# Designing a minibinder against a DUF1878 protein

The target is a DUF1878 domain-containing protein from Bacillaceae, and the sequence shown may be just one domain of it.

Target sequence: MDLVKEVTLLKYRFELMKRMIQSDEYPFFMFVIDHEFEEEQVNALLKVLFTFNDRLTDGKVSIFAQSDHLFSQFNLPLDVLYSSEEPDLNEFKRYITKIFYQEFKLEYLLLSLKKQHIFVNVCDYLLEQL

Starting design, a 91-residue minibinder: DEIKELLEKMREVVEELDKMVESGDQDEEKVKELEEIFQKTLKRFIKALKKSGDEDFYEYLFIASLYQDVFMFKLKEFFIKLEEKEEEEED

This is the structural model for those sequences.
């Protein structure tokens, strides 16, 4: 069995499936696929958005602070992320550069999330500062 | 909104367990009650989410998964601390 042939066939079949999907329903998932984001990068991004949502809505984030391997994996500052301080775009940009090595426009990432109804209030808050 | 209420309930249960672990509360019966409440709430949440066709499906599922991960972590921490205290009392 030729591993290279198997991977090449899988890639071709995946590309066919992509063409069959109506990306206007899942623009964030298509953004993830197109930019080859890794699962841990997506989870870190979504968790950052979750903490921003809590901080913007005066939520309680303390239950997540004691052990966070995902944020630690990307060397993200737990003391800031789990604080009560109002987040902003500059803070978000710093995390994006630590999570992702892929190149993309931040506006398009945030729009893809918003269009897929993922943390829309946080996405709007950040988009307004761009 | 039933889905948001169920998410809030899951968060409240996690917070209650966290308070027990941080305070060193050894009430094992209460912890088992919290686990039952969490599992029942999660089951209702999944059923409600699937039935609703809610556009926020992925966001809510992600949040629930975070609550489940933290609950399981705190549950393990509780029993580790309980076992440590029982060993100290035997000495």
């Amino acid at each position: 069995m030729d591993l290279v042939k198997e991977v090449t066939l899988l890639k071709y079949r995946f590309e066919l499936m992509k063409r069959m999907i109506q990306s206007d329903e899942y623009p964030f998932f298509m953004f993830v696929i197109d930019h080859e984001f890794e699962e841990e990068q997506v989870n870190a991004l979504l968790k950052v958005l979750f903490t921003f949502n809590d901080r913007l809505t005066d939520g309680k984030v303390s239950i997540f602070a004691q052990s966070d391997h995902l944020f630690s994996q990307f060397n993200l500052p737990l003391d800031v992320l789990y604080s009560s301080e109002e987040p902003d775009l500059n803070e978000f940009k710093r995390y994006i550069t630590k999570i992702f090595y892929q190149e993309f426009k931040l506006e398009y990432l945030l729009l893809s999330l918003k269009k897929q109804h993922i943390f829309v209030n946080v996405c709007d808050y950040l988009l307004e500062q761009l | 909104d039933e889905i948001k209420e169920l998410l809030e309930k899951m968060r409240e249960v996690v917070e209650e367990l966290d308070k027990m672990v941080e305070s060193g509360d050894q009430d094992e019966e209460k912890v088992k009650e919290l686990e039952e409440i969490f599992q029942k709430t999660l089951k209702r949440f999944i059923k409600a989410l699937k039935k609703s066709g809610d556009e926020d499906f992925y966001e809510y599922l992600f949040i629930a998964s975070l609550y489940q991960d933290v609950f399981m972590f705190k549950l393990k921490e509780f029993f580790i601390k309980l076992e440590e205290k029982e060993e100290e009392e035997e000495d």

The site on the target includes the helical residues F29, L46, K47, F50, D54, I63, F64, Q66 and S67, and the loop residues K60, H117, I118 and F119. The binder meets it with its first and third helices and a loop. Every structure and outcome here is computed, and none is measured. Each trial changes the binder and is compared with the incumbent, the best design so far.

## Trial 1: E55K and Y58Q

What happens if a loop charge is reversed and a third-helix tyrosine becomes glutamine?

Result: The pair is disfavored by the calculation. K55 still lies against target H117 but lacks the hydrogen bond E55 made to it. Q58 keeps the tyrosine's contacts with target F29 and I118 but loses L46, and binder E22 loses its hydrogen bond to target Q66. Either change could be responsible.

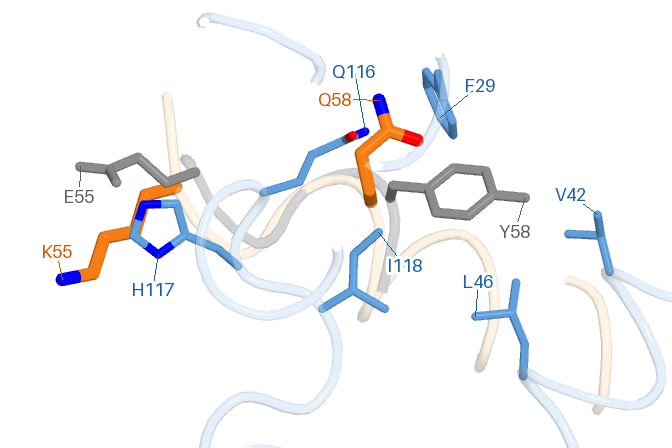
Y58Q and E55K near target F29, L46, H117 and I118, with old side chains gray, new ones orange and target residues blue. The close-ups each come from a single predicted structure, whose polar contacts are dashed; the text counts only contacts that most of the models share.

## Trial 2: E59Q and F62L

How does the third helix fare with an amide at 59 and leucine at 62?

Result: This is predicted to be strongly deleterious. Q59 retains the packing and backbone hydrogen bond with target F119. F62 lay against target L46, K47 and F119, whereas L62 meets L46 and I118. The binder shifts, gaining contact with target H69 but losing its salt bridge to D54 and side-chain hydrogen bonds to Q66 and H117. The ring may help set the pose.

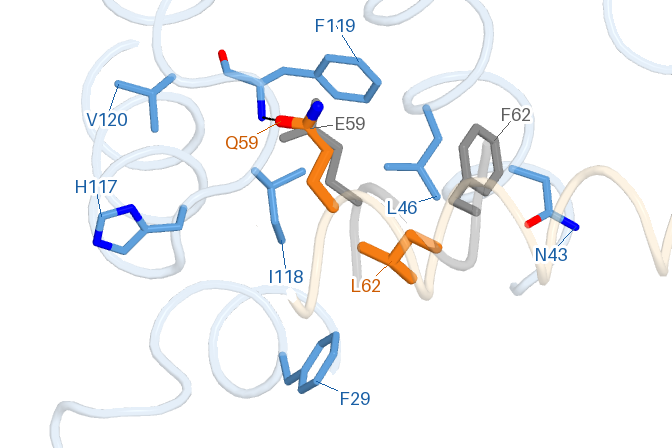
F62L and E59Q near target L46, H117, I118 and F119.

## Trial 3: Y58L and K74L

What do leucines at these two third-helix positions do?

Result: The variant is far inferior by the score. L58 reaches target F29 and L46 but not I118. L74 cannot make the lysine's hydrogen bond to target Q66 and only grazes it, while binder E22 also loses its bond there. Both replacements at 58 cover less of the hydrophobic patch than tyrosine, though neither is tested alone.

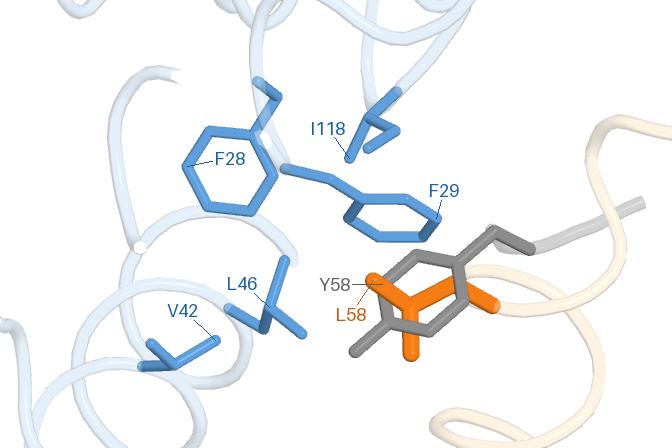
Y58L near target F29, L46 and I118.

## Trial 4: D91N

What follows from neutralizing the binder's last side chain?

Result: The change is predicted to be neutral, and the starting design remains the incumbent. Neither side chain makes lasting contact with the target, which probably explains the indifference.

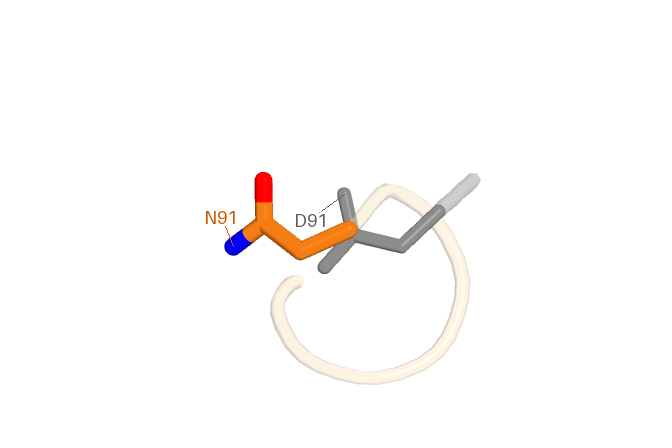
D91N, with no target residue close enough to be drawn.

## Trial 5: F57W and V70A

What if one third-helix side chain grows while another shrinks?

Result: The calculation favors the pair, and both changes pass into the new incumbent. F57 had no stable target contact, but the larger W57 reaches target F29. A70 rests against target F64 as valine did, and binder F62 adds contact with target N43. The new aromatic pairing is a plausible benefit, but the two effects cannot be separated.

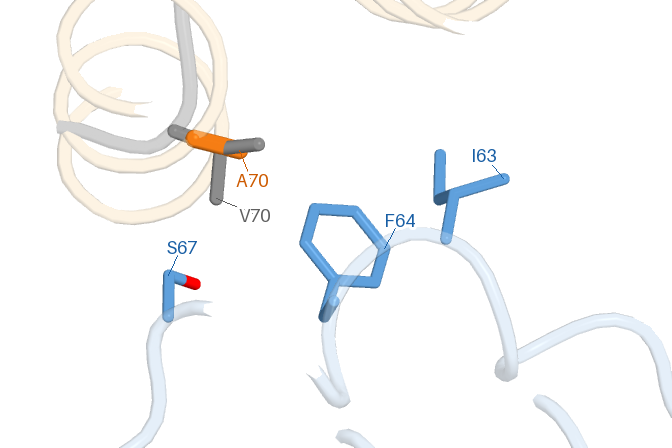
V70A near target I63, F64 and S67.

## Trial 6: E59A and F62Y

What comes of trimming position 59 and adding a hydroxyl at 62?

Result: This is predicted to be severely damaging. No reliable binding arrangement emerges, so new contacts cannot be described. Alanine lacks the carboxylate that suited E59 to the target's F119 backbone, and the hydroxyl may fit poorly where F62 met target N43, L46, K47 and F119.

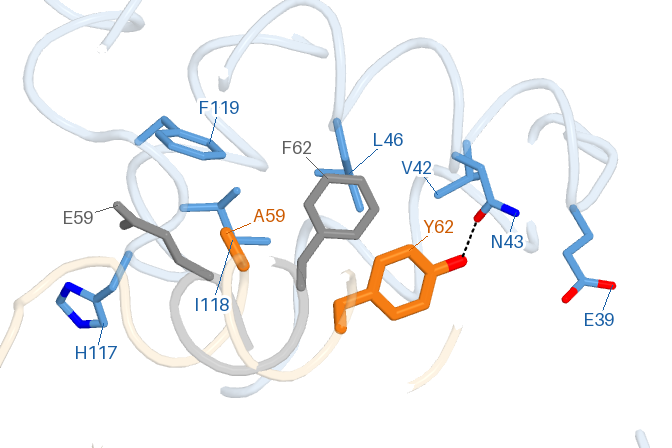
F62Y and E59A near target N43, L46, I118 and F119.

## Trial 7: E59F and F62Q

How does a ring at 59 combine with a polar side chain at 62?

Result: The calculation strongly disfavors it, and the binder's placement is uncertain. Phenylalanine's side chain cannot hydrogen-bond to the target's F119 backbone, and glutamine is probably a poor partner for the nonpolar surfaces of target L46 and F119.

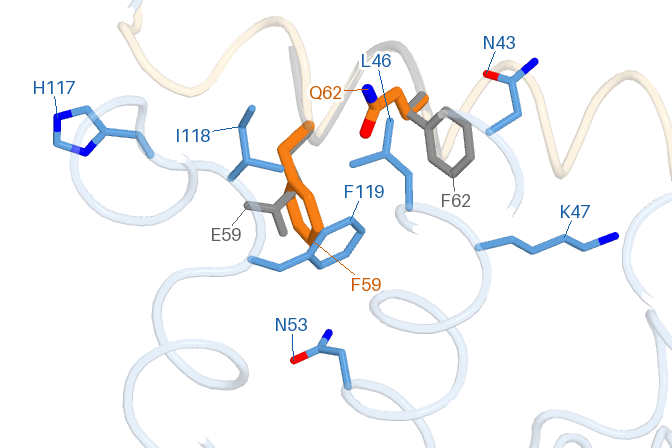
F62Q and E59F, laid onto the earlier design's pose, near target L46, K47 and F119.

## Trial 8: Y67W and A70W

What is the effect of tryptophans on successive turns of the third helix?

Result: They are predicted to be highly deleterious, with no trustworthy model of the complex. In the incumbent, Y67 lies against target F50 and F64, and A70 against F64. Two bulky rings may overcrowd this area, although either alone might be the problem.

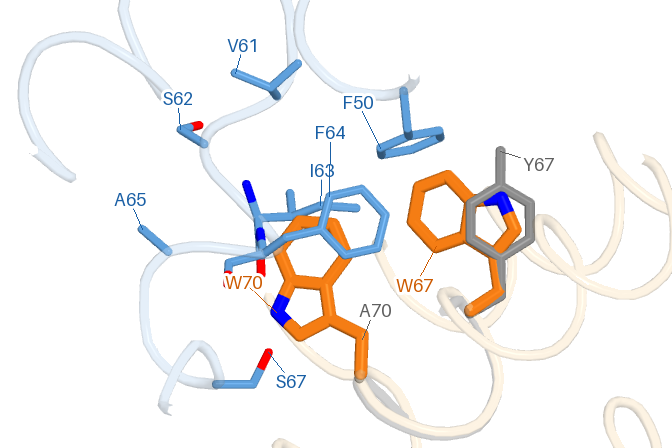
Y67W and A70W, laid onto the earlier design's pose, near target F50, I63 and F64.

## Trial 9: D56L and F62H

What about a hydrophobic loop residue together with histidine at 62?

Result: By the score this is far inferior, and the binder cannot be placed reliably. D56 only brushed target H117, whereas F62 sat between target L46, K47 and F119. The smaller, more polar ring is the likelier cause, but the leucine may contribute.

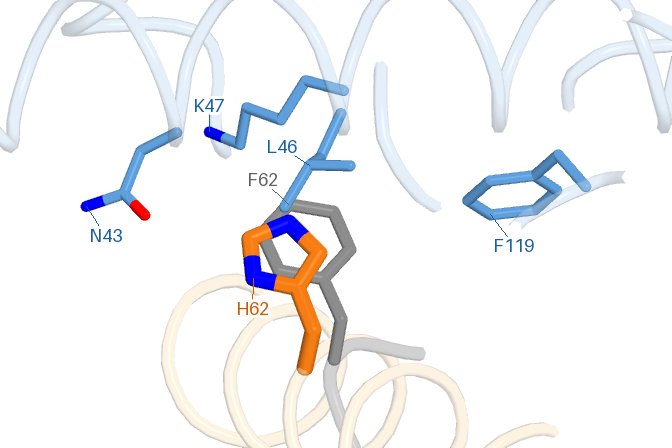
F62H near target N43, L46, K47 and F119.

## Trial 10: F62A and K74Y

What happens when the third helix gives up a ring at 62 and acquires one at 74?

Result: The pair is predicted to be damaging. Of the phenylalanine's contacts, A62 keeps only a faint touch on target L46. Y74 hydrogen-bonds to the backbone of target I63, replacing the lysine's bond to Q66. Any benefit from that exchange seems too small to offset the lost packing.

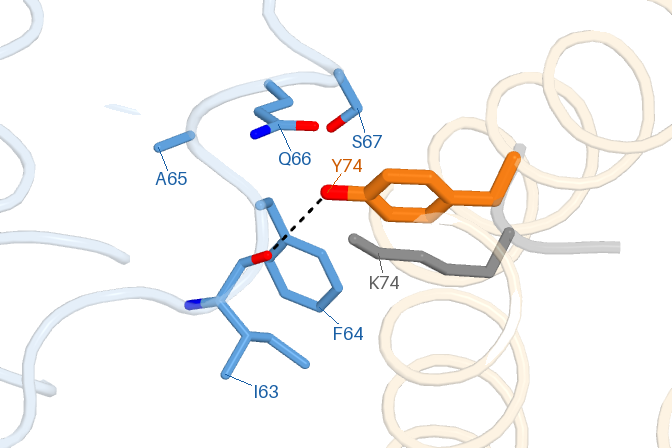
K74Y near target I63, F64 and Q66.

## Trial 11: D18Y and F62V

How does a first-helix tyrosine fare alongside valine at 62?

Result: The variant is disfavored by the calculation. D18 hardly met target I63, while Y18 packs against I63 and F64 and hydrogen-bonds to the F64 backbone. Binder R11 and V14 also reach target F64. However, V62 retains only target L46, and binder F73 and K74 lose target S67 and Q66, respectively. New contacts need not outweigh lost ones.

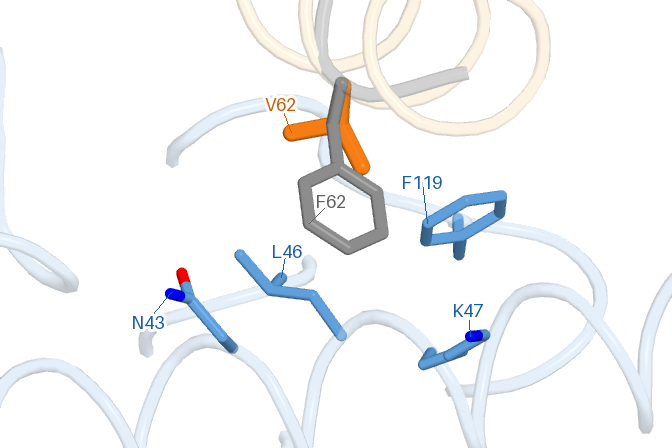
F62V near target N43, L46, K47 and F119.

## Trial 12: E22K and E59V

What if a first-helix glutamate becomes lysine and a third-helix glutamate becomes valine?

Result: The outcome is predicted to be strongly deleterious. E22 only skims target Q66 in the incumbent, and K22 has no persistent contact. V59 packs against target I118 and F119 but loses the backbone hydrogen bond. Since Q59 kept that bond in another poor variant, the negative charge may matter too, though position 59 is never changed alone.

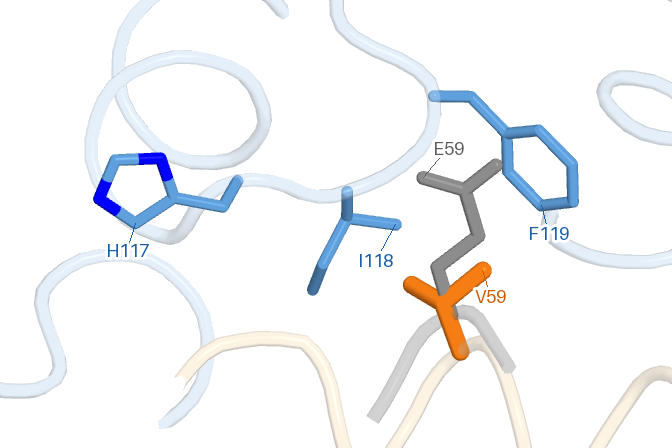
E59V near target H117, I118 and F119.

## Trial 13: F62A

What does alanine at 62 do on its own?

Result: It is inferior by the score. The contacts with target N43, L46, K47 and F119 disappear. Further away, binder R11 loses its hydrogen bond to the target's K60 backbone, and binder K74 its bond to target Q66. This isolates a contribution from F62, whose ring probably steadies the wider interface.

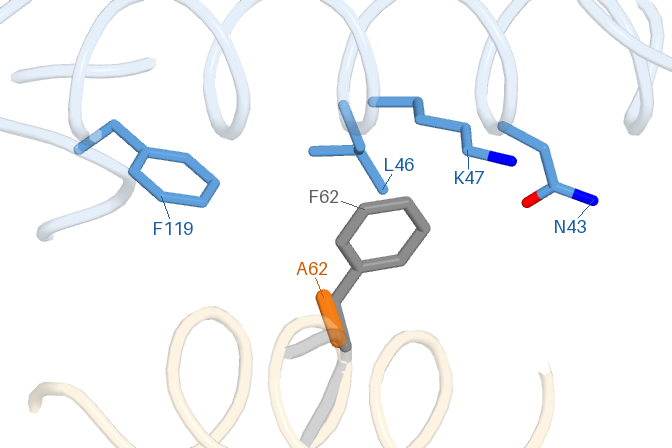
F62A near target N43, L46, K47 and F119.

## Trial 14: L66V

What follows from a shorter hydrophobic side chain midway along the third helix?

Result: The change is predicted to be advantageous, and V66 joins the incumbent. It keeps the leucine's contacts with target K47 and F50 and adds F64, which binder R11 now also touches. Binder K74 switches from target Q66 to the I63 backbone, and binder F62 loses target N43. The compact valine may let the helix settle better against the target's aromatic rings.

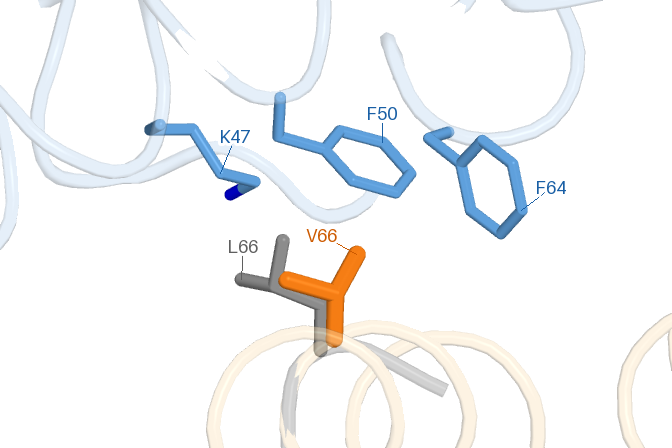
L66V near target K47, F50 and F64.

## Trial 15: L17I and D56R

What is the effect of a first-helix isoleucine with a charge reversal in the loop?

Result: The pair is predicted to be beneficial, and both changes are carried forward. Position 17 stays clear of the target, and R56, like D56, only brushes target H117. Binder K74 returns from the target's I63 backbone to Q66. These contacts do not explain the gain.

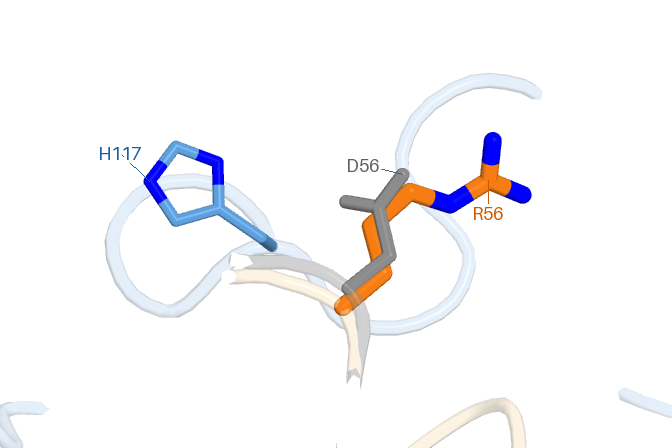
D56R beside target H117.

## Trial 16: R11E

What happens when this first-helix charge is reversed?

Result: The calculation disfavors the change. R11 forms a salt bridge with target D54 and lies against F64, whereas E11 loses both and merely grazes target I63. An acid may also be repelled by target D54.

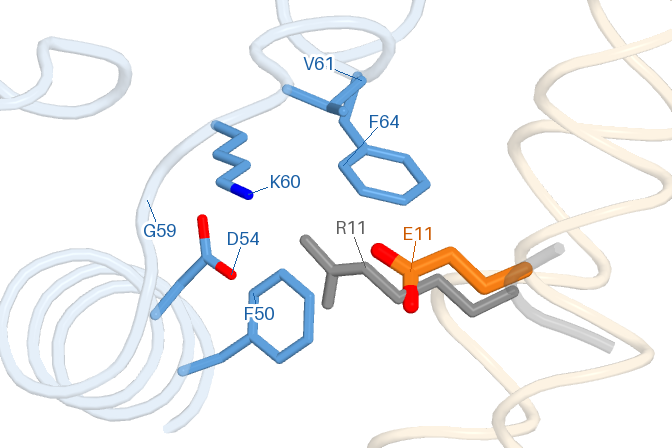
R11E near target D54, K60 and F64.

## Trial 17: R11H

How does histidine perform at the same position?

Result: It is predicted to be deleterious. H11 preserves the packing against target F64 but not the salt bridge to D54. Both replacements lose that bridge, suggesting that arginine's reach and positive charge matter here.

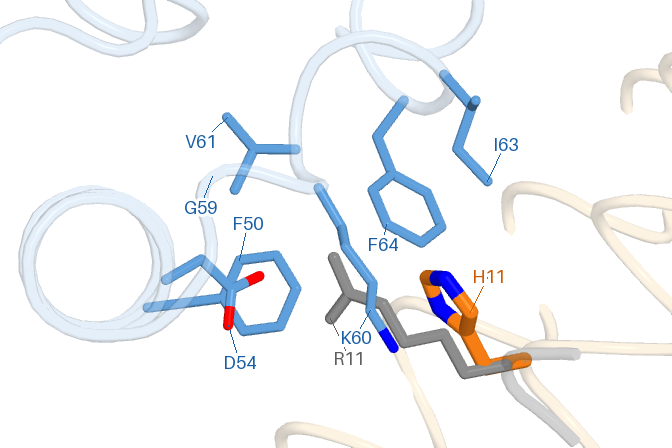
R11H near target D54, K60 and F64.

## The final design

The best design is the incumbent from trial 15, carrying L17I, D56R, F57W, L66V and V70A. It is far superior to the start by the score, and its interface is predicted with confidence.

Final sequence: DEIKELLEKMREVVEEIDKMVESGDQDEEKVKELEEIFQKTLKRFIKALKKSGDERWYEYLFIASVYQDAFMFKLKEFFIKLEEKEEEEED

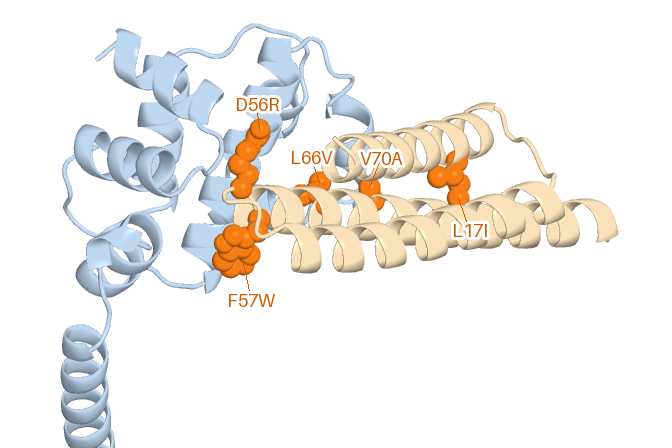
The whole final complex, with the target pale blue, the binder pale orange and side chains that differ from the start as orange spheres.

## What this target wants from a binder

The predictions favor a largely hydrophobic third helix, with phenylalanine at binder position 62 against target L46, K47 and F119. Binder W57 and Y58 supply rings for target F29, with Y58 also covering L46 and I118. Around target F50 and F64, the preferred design combines binder I63 and Y67 with compact side chains, V66 and A70.

Among polar contacts, the predictions favor arginine at binder position 11, paired with target D54. The best design also keeps binder E55 bonded to target H117, E59 to the F119 backbone and K74 to Q66. The evidence is most direct for R11, F62 and V66, the interface positions changed singly.

The calculations advise against giving up the salt bridge at 11, replacing the ring at 62, or placing tryptophans at both 67 and 70. Paired changes also suggest caution about shrinking Y58 or replacing E59.